# Interface changes in an antibody Fv designed against acetolactate synthase 2 small subunit

The target is the acetolactate synthase 2 small subunit from Kangiellaceae, or possibly one domain of it.

Target sequence: MSRTSNIKIIAKNSLGSLERILRLVRHRGFEVSYFEANSYDIEDGLAITMQVTGERQESNLFHQLYKLVDVIEVNLNSHQKVRSCLGND

Starting Fv, with heavy (H:) and light (L:) chains each numbered sequentially: VH: QVQLVQSGAEVKKPGSSVKVSCKASGGSFSNHGYSWVRQAPGQGLEWMGGISLRLGRINYAQKFQGRVTITADESTSTAYMELSSLRSEDTAVYYCARSIYDEELQRVDLNDGLAIWGQGTTVTVSS VL: QSALTQPASVSASPGQSITISCTGTSSDEDLGDDVSWYQQHPGKAPKLLIFDVSERPSGVSHRFSGSKSGNTASLTISGLQAEDEADYYCASEDDSFRLVFGTGTKVTVL

Here is the predicted structure of the unmutated complex.
Amino acid sequence: MSRTSNIKIIAKNSLGSLERILRLVRHRGFEVSYFEANSYDIEDGLAITMQVTGERQESNLFHQLYKLVDVIEVNLNSHQKVRSCLGND
Amino acid sequence: QVQLVQSGAEVKKPGSSVKVSCKASGGSFSNHGYSWVRQAPGQGLEWMGGISLRLGRINYAQKFQGRVTITADESTSTAYMELSSLRSEDTAVYYCARSIYDEELQRVDLNDGLAIWGQGTTVTVSS
Amino acid sequence: QSALTQPASVSASPGQSITISCTGTSSDEDLGDDVSWYQQHPGKAPKLLIFDVSERPSGVSHRFSGSKSGNTASLTISGLQAEDEADYYCASEDDSFRLVFGTGTKVTVL
Repeated sequence: MSRTSNIKIIAKNSLGSLERILRLVRHRGFEVSYFEANSYDIEDGLAITMQVTGERQESNLFHQLYKLVDVIEVNLNSHQKVRSCLGND
Repeated sequence: QVQLVQSGAEVKKPGSSVKVSCKASGGSFSNHGYSWVRQAPGQGLEWMGGISLRLGRINYAQKFQGRVTITADESTSTAYMELSSLRSEDTAVYYCARSIYDEELQRVDLNDGLAIWGQGTTVTVSS
Repeated sequence: QSALTQPASVSASPGQSITISCTGTSSDEDLGDDVSWYQQHPGKAPKLLIFDVSERPSGVSHRFSGSKSGNTASLTISGLQAEDEADYYCASEDDSFRLVFGTGTKVTVL
């Protein structure tokens, strides 16, 4: 069953970070229907908003995005994690 | 080439603590997750917790929350697990294990695919 | 922490194929695409056979394959050999990034 999910990501604005995020999303079988990325002046960050559609559960995508070194924060429906100092999730 | 070498066997009294070390060789220490898995005699594998320095993340199994402390020292490429308030039920072999790192995506798997395992450390808790 | 459910034992003759199931703790949610499988011979540390459901690390025989459908993952061992006699564990992360092992399956080669 296909589902549409809204994703908000805070990521490092490193060379290739946008490409790696999008490659992961598509490799997991999601189609991107909306994409917006805005850079910050401070801390060289990216704020990404996208809508994706796929047959896999969105929690799968959240788990994979959260493990990317470039990704600082992911919000995908009811799943949200913020990476900070070493600590518990 | 990559090896995880654990500290030696320990015999402990109930109520005491044990700290097991896990030294990684072969570089790239910070790019991997390190998990601690124990196995009581005749029993299955039980995940205790894990750490990833690159993700800034430490997770503990709920059963061990409050008794286990996992740390890592990047300068010595060594992960540590300390278990406090020991009981006879804590008698087990304690393994450290290193996760896979996906360099192409720059994805750090804390627990996915524990590819490299230490030799295990036997901890015996007896009065 | 709940374990993933596996059959306690499976046996077959050399050359046959076997499949070991691994069922998640919640019937309302699929297993993640992070399922891994481990082989353990007596007295030895576990060895990774499969990660990410179906990926085989370098050096692992092609006789081992993995798949997943909904809440159940499967490890298939084709061309069963004597050295395949061991304990097998699945594992997957829960929603809080905590690793959960399966209950374990003893494979006996008849």

Every structure and binding effect described here is a computational prediction, not a measurement.

## Trial 1: H:V108I

The H:V108I variant is predicted to gain affinity for the target. H:Val108, in CDR-H3, forms a main-chain hydrogen bond with the backbone of Lys67 (target residues carry no prefix). Isoleucine keeps that bond and also packs against Val69, probably because it preserves the β-branched shape while reaching one carbon further. This variant becomes the template, the best design so far, on which further changes are made.

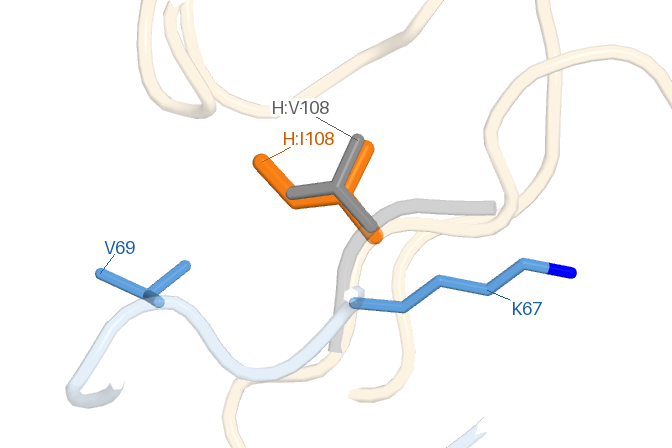
H:V108I beside Lys67 and Val69, with the old side chain in gray, the new one in orange and target residues in blue. Throughout, dashed lines are the polar contacts of just the one model drawn; a bond that most other predictions lack is treated as absent in the text.

## Trial 2: H:L55D and H:Y101I

With H:L55D and H:Y101I, modelled engagement of the target wanes sharply. In the template, H:Leu55 of CDR-H2 rests against Lys67, and H:Tyr101 of CDR-H3 grazes Val69. The variant cannot be placed reliably. Exchanging a nonpolar contact for a short carboxylate may be costly even beside a lysine, but either change could be responsible. Neither is kept.

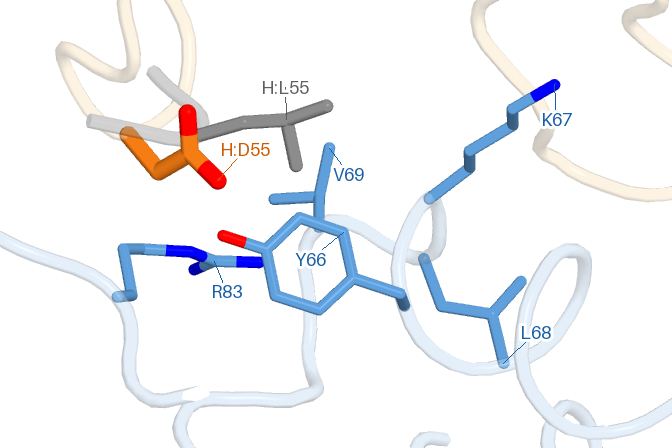
H:L55D superimposed on the template's pose, with Tyr66, Lys67, Leu68, Val69 and Arg83.

## Trial 3: H:D109E

If H:D109E is made, binding is expected to stay about the same. H:Asp109, in CDR-H3, only just reaches Lys67, whereas the longer glutamate forms a salt bridge with it. Meanwhile H:Glu104 loses its packing against Arg23, which may offset the gain. The template keeps aspartate.

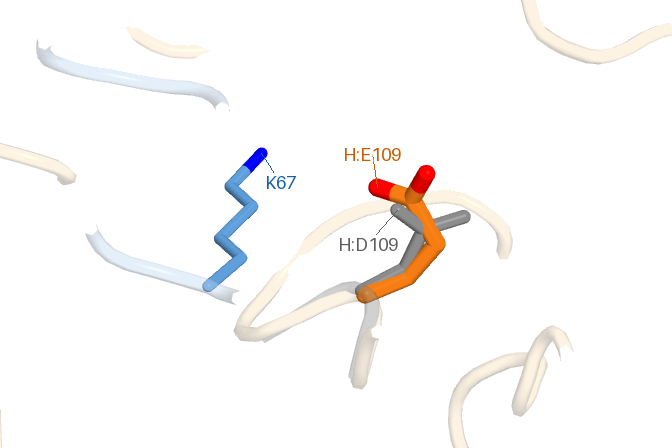
H:D109E beside target Lys67.

## Trial 4: H:R57V, H:Q106Y and L:F97Y

H:R57V, H:Q106Y and L:F97Y, placed together in the template, shift predicted binding favorably. In CDR-H2, H:Val57 gives up arginine's hydrogen bond to Tyr66 but still lies against that residue, adds contact with Arg83 and removes a positive charge near Lys81. In CDR-H3, H:Tyr106 retains the Arg20 contact and the backbone bond to Val69, and now also packs against that valine.

In CDR-L3, L:Tyr97 still contacts His63, Tyr66 and Lys67, trades Phe62 for Lys81 and adds a hydrogen bond to the His63 backbone. Elsewhere, H:Leu55 meets Val69, L:Asp33 meets Asn60 and L:Asp34 forms a salt bridge with Arg28, while packing of H:Leu53 against Leu86 and of H:Glu104 against Arg23 is lost. Reduced repulsion and added contacts may both help, but no change is isolated. All three enter the template.

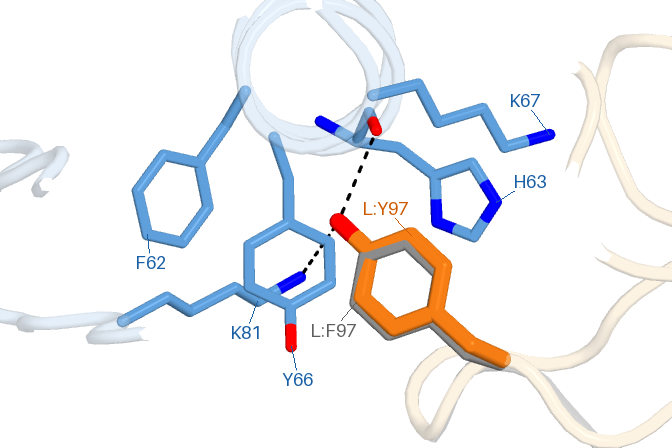
L:F97Y among Phe62, His63, Tyr66, Lys67 and Lys81.

## Trial 5: L:Y97H

For mutant L:Y97H, computed target binding is greatly diminished. The template's tyrosine spans His63, Tyr66, Lys67 and Lys81, but histidine yields no dependable model of the complex. Its smaller, more polar ring probably covers this patch less well than either tyrosine or phenylalanine. Tyrosine stays.

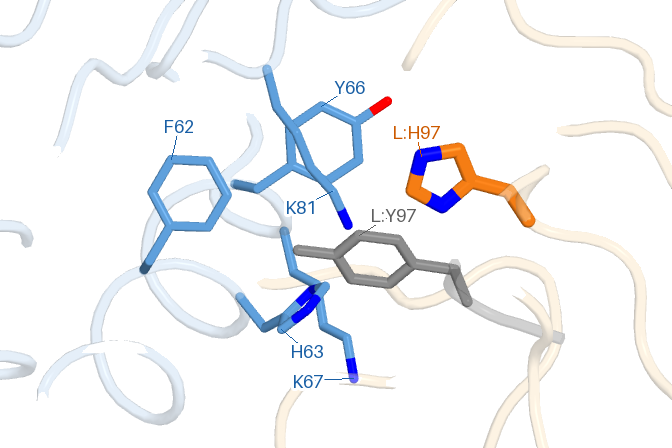
L:Y97H with Phe62, His63, Tyr66, Lys67 and Lys81.

## Trial 6: L:Y97L

The L:Y97L variant is predicted to lose much of the template's affinity. Leucine touches only His63, giving up the backbone hydrogen bond and the contacts with Tyr66, Lys67 and Lys81. L:Glu93 also loses its hydrogen bond to His63. Hydrophobicity alone seems insufficient where a broad, flat ring can lie against aromatic and lysine side chains. The template is unchanged.

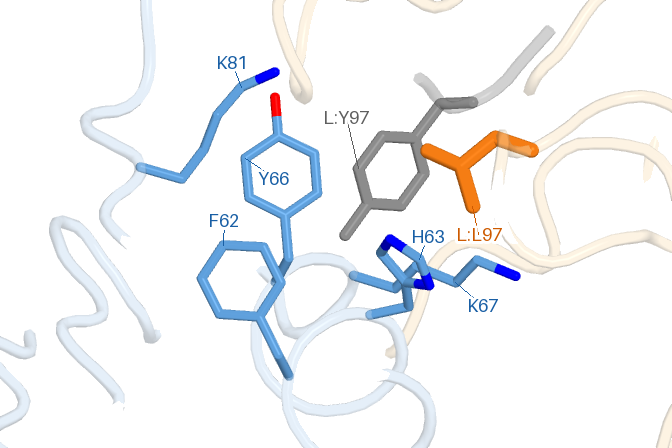
L:Y97L near Phe62, His63, Tyr66, Lys67 and Lys81.

## Trial 7: H:R54L, H:V57R and H:R107K

With H:R54L, H:V57R and H:R107K, predicted engagement falls steeply. In the template, H:Arg54 of CDR-H2 contacts Val69, and H:Val57 contacts Tyr66 and Arg83. H:Arg107 of CDR-H3 hydrogen-bonds to Gln64 and lies against Lys67 and Leu68. Restoring H:Arg57 may revive repulsion with Lys81, but the variant's placement is too uncertain to establish a cause. No change is kept.

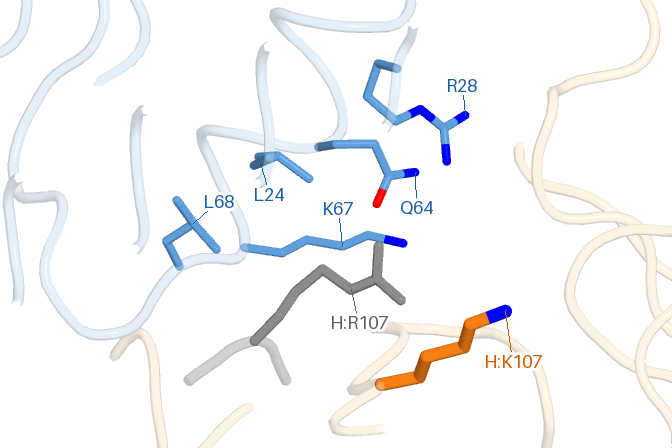
H:R107K overlaid on the template's pose, with Leu24, Arg28, Gln64, Lys67 and Leu68.

## Trial 8: H:I108Q and L:D94W

If H:I108Q and L:D94W are made, binding is expected to be severely compromised. No reliable complex emerges. Glutamine puts a polar amide where H:Ile108 packs against Val69, and tryptophan adds considerable bulk where L:Asp94 of CDR-L3 only brushes His63. Either could disturb the fit, and the template stands.

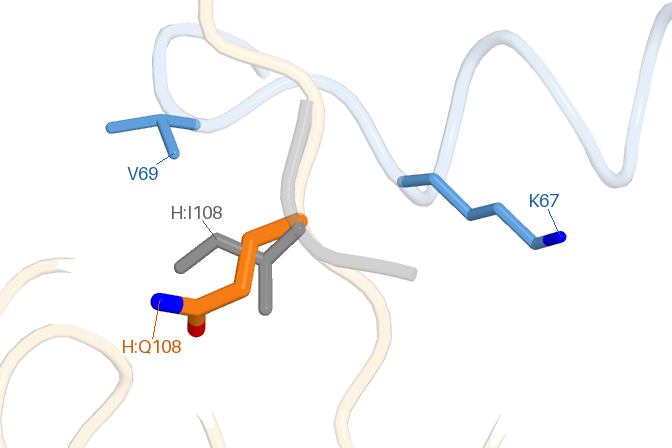
H:I108Q beside Lys67 and Val69.

## Trial 9: H:L53Y, L:D33Q and L:D94Q

Placing H:L53Y, L:D33Q and L:D94Q in the template shifts modelled binding very unfavorably. Before the changes, L:Asp33 of CDR-L1 forms salt bridges with Arg28 and Arg56 and contacts Asn60. H:Leu53 of CDR-H2 and L:Asp94 merely graze Leu86 and His63, respectively. Losing negative charge opposite the arginines is a plausible cause, although the new contacts cannot be resolved. The variant is set aside.

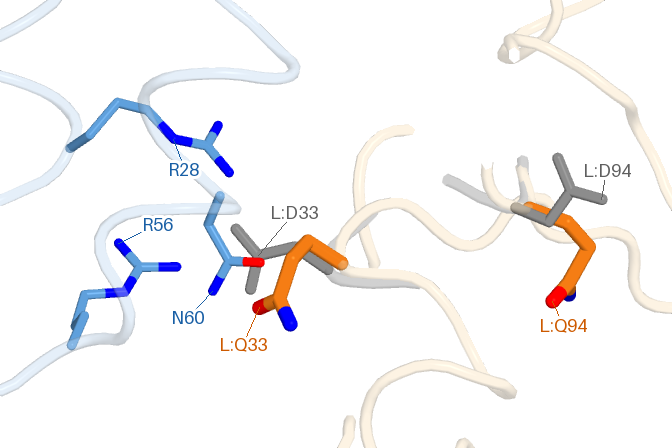
L:D33Q and L:D94Q superimposed on the template's pose, with Arg28, Arg56 and Asn60.

## Trial 10: H:L53I, H:R54L and L:Y97E

For the mutant carrying H:L53I, H:R54L and L:Y97E, predicted binding is much diminished, and its orientation on the target is uncertain. The heavy-chain changes alter residues next to Leu86 and Val69, while glutamate removes the ring of L:Tyr97. Trials 5 and 6 suggest that losing this ring could suffice to explain the result. The template is retained.

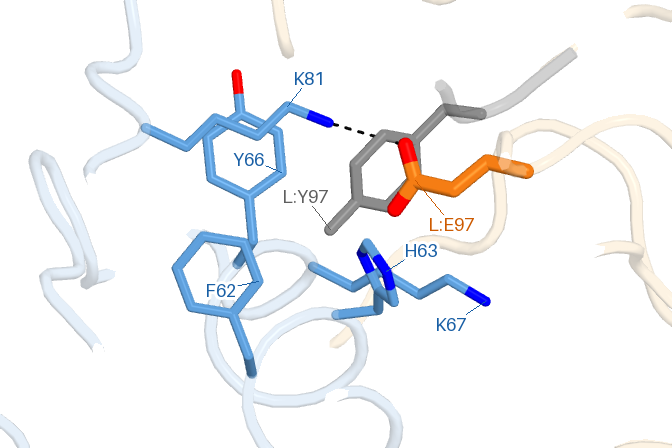
L:Y97E with Phe62, His63, Tyr66, Lys67 and Lys81.

## Trial 11: H:R54N and L:Y97G

The variant with H:R54N and L:Y97G is expected to suffer a large loss of affinity. It has no trustworthy modelled arrangement. Asparagine shortens the side chain that meets Val69, and glycine leaves nothing to cover the patch around Tyr66. Lost packing is the likely explanation, and neither change is adopted.

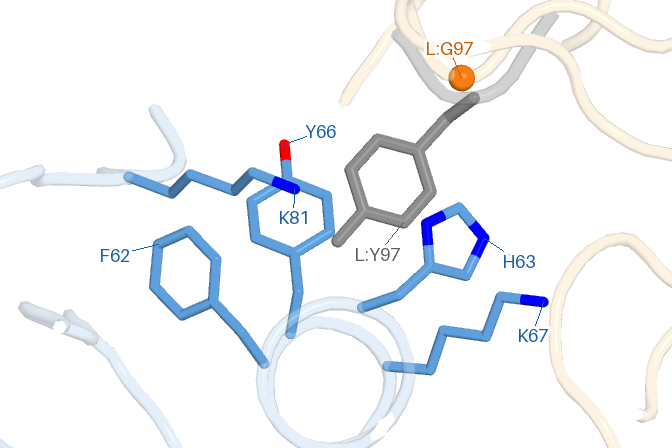
L:Y97G overlaid on the template's pose, with Phe62, His63, Tyr66, Lys67 and Lys81.

## Trial 12: H:I108L and L:D33G

With H:I108L and L:D33G, computed engagement weakens greatly. H:Leu108 keeps the backbone bond to Lys67 but loses Val69, suggesting that the position of the branch matters. L:Gly33 gives up Arg28, Arg56 and Asn60 and only skims His63.

The binder also shifts, breaking the packing of H:Leu55 against Lys67, the H:Glu104 salt bridge to Arg23 and the L:Asp34 hydrogen bond to Gln64. The effects of the two changes cannot be separated, and both are dropped.

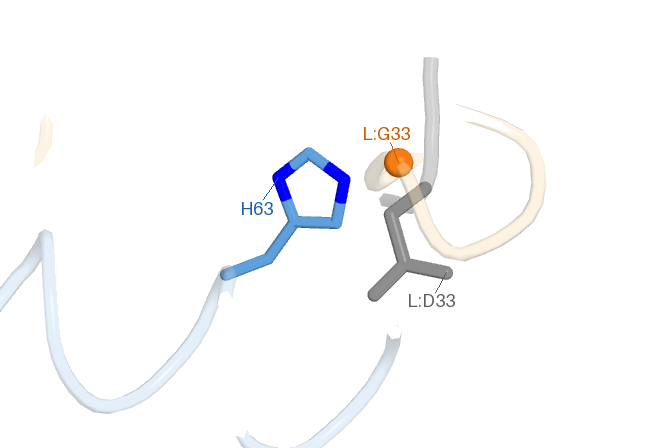
L:D33G near His63, with the template superimposed on the variant's pose.

## Trial 13: H:L53I, H:Y101G and L:D94Y

Making H:L53I, H:Y101G and L:D94Y is predicted to impair binding severely. The original residues make only marginal contact with Leu86, Val69 and His63, respectively, and the variant cannot be positioned with confidence, so contacts do not explain the loss. Glycine may make CDR-H3 too flexible. The template stands.

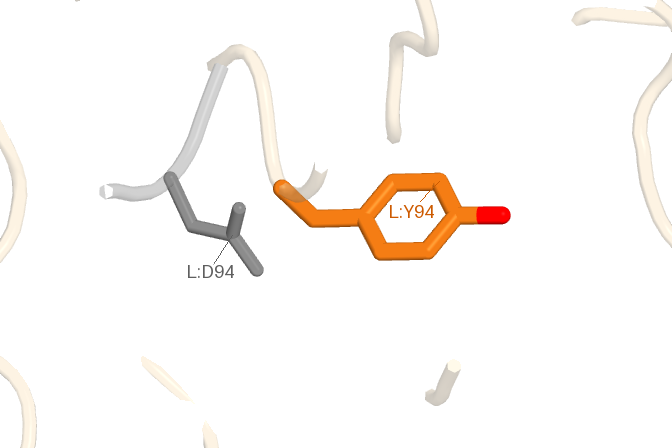
L:D94Y, with no target residue close enough to be drawn.

## Trial 14: H:S52L and H:L53M

H:S52L and H:L53M, introduced into the template, move predicted binding strongly in the unfavorable direction. Both original CDR-H2 residues scarcely reach Leu86, and the variant gives no dependable complex. Such light contacts offer little explanation, though a leucine in place of the small serine might crowd the loop. Neither change is kept.

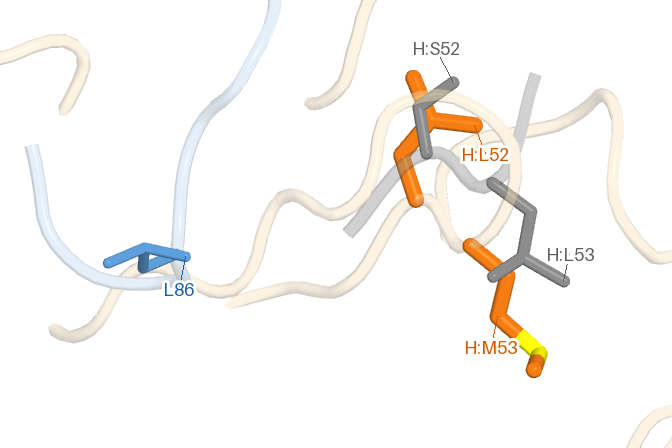
H:S52L and H:L53M beside Leu86.

## Trial 15: H:L105V and H:I108L

For the mutant with H:L105V and H:I108L, modelled binding is sharply reduced, and no reliable placement is found. H:Leu105 of CDR-H3 lies against the helical residues Arg23 and Leu24, which the shorter valine may not reach. H:Leu108 may also lose Val69, as in trial 12. The template is unchanged.

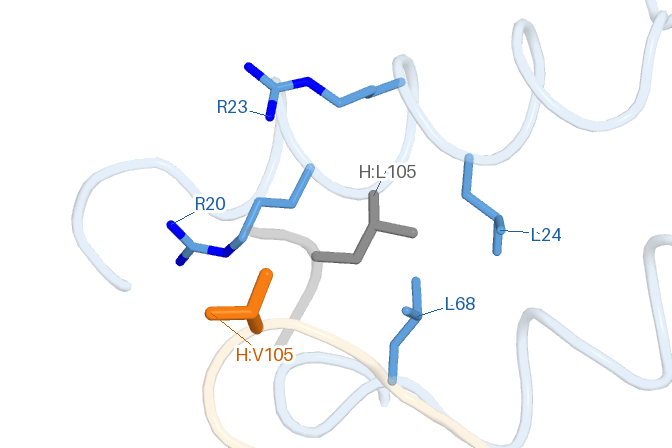
H:L105V overlaid on the template's pose, with Arg20, Arg23, Leu24 and Leu68.

## Trial 16: H:R107K and H:D109E

The variant with H:R107K and H:D109E is predicted to gain affinity. H:Lys107 keeps arginine's hydrogen bond to Gln64 and its contacts with Lys67 and Leu68, and adds packing against Leu24 and Gln64, though it remains near the like-charged Arg28. H:Glu109 turns a glancing contact with Lys67 into a salt bridge, and L:Asp52 of CDR-L2 gains one with Arg28.

H:D109E alone is about neutral in trial 3, but on an earlier template, so the benefit could come from either change or their combination. Both are carried forward.

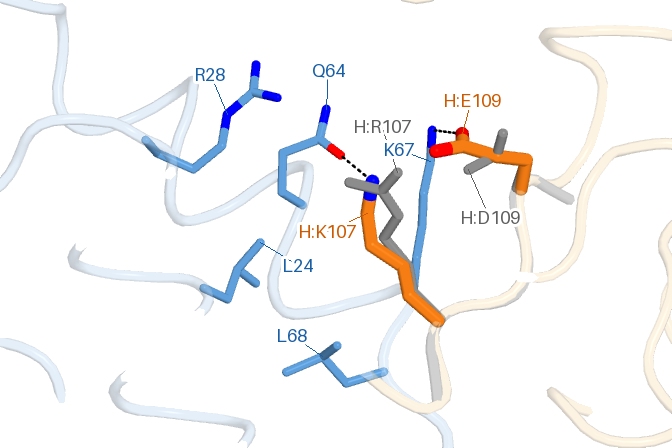
H:R107K and H:D109E with Leu24, Arg28, Gln64, Lys67 and Leu68.

## The resulting design and the target's preferences

The best design overall combines H:R57V, H:Q106Y, H:R107K, H:V108I, H:D109E and L:F97Y. Its interface is modelled with confidence, and its predicted binding is far better than that of the starting Fv.

Final sequence: VH: QVQLVQSGAEVKKPGSSVKVSCKASGGSFSNHGYSWVRQAPGQGLEWMGGISLRLGVINYAQKFQGRVTITADESTSTAYMELSSLRSEDTAVYYCARSIYDEELYKIELNDGLAIWGQGTTVTVSS VL: QSALTQPASVSASPGQSITISCTGTSSDEDLGDDVSWYQQHPGKAPKLLIFDVSERPSGVSHRFSGSKSGNTASLTISGLQAEDEADYYCASEDDSYRLVFGTGTKVTVL

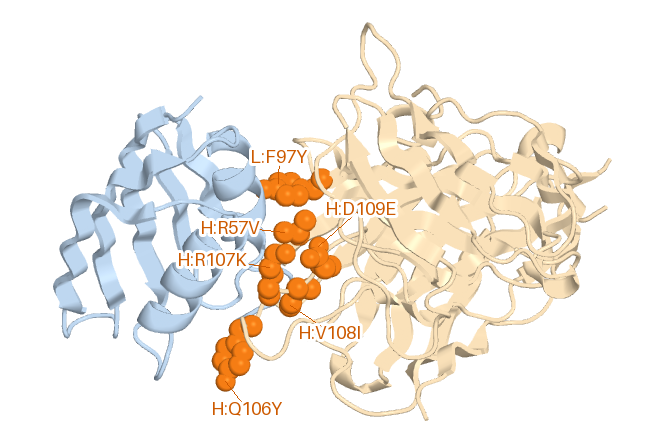
The final complex, with the target in pale blue, the binder in pale orange and side chains that differ from the start as orange spheres.

The predictions favor a CDR-H3 whose backbone pairs with Lys67 and Val69, reinforced by side-chain packing. Isoleucine at H:108 has direct support, while tyrosine at H:106, lysine at H:107 and glutamate at H:109 are favored only as parts of combinations, as is the small, uncharged valine at H:57. At L:97 they favor a six-membered aromatic ring, with tyrosine also able to bond to the His63 backbone.

Around this core, the favored design meets a basic target surface with acidic side chains: H:Glu104 faces Arg23, L:Asp34 and L:Asp52 face Arg28, and H:Glu109, L:Asp34 and L:Glu93 surround Lys67.

The clearest thing to avoid is a smaller or non-aromatic residue at L:97. With less certainty, because the evidence comes from combined changes, the predictions also favor keeping L:Asp33 and the packing residues H:Arg54, H:Leu55 and H:Leu105, and avoiding leucine or glutamine at H:108. Light contact is no assurance that a position is free to vary, since every variant altering H:52, H:53, H:101 or L:94 is predicted to bind far worse.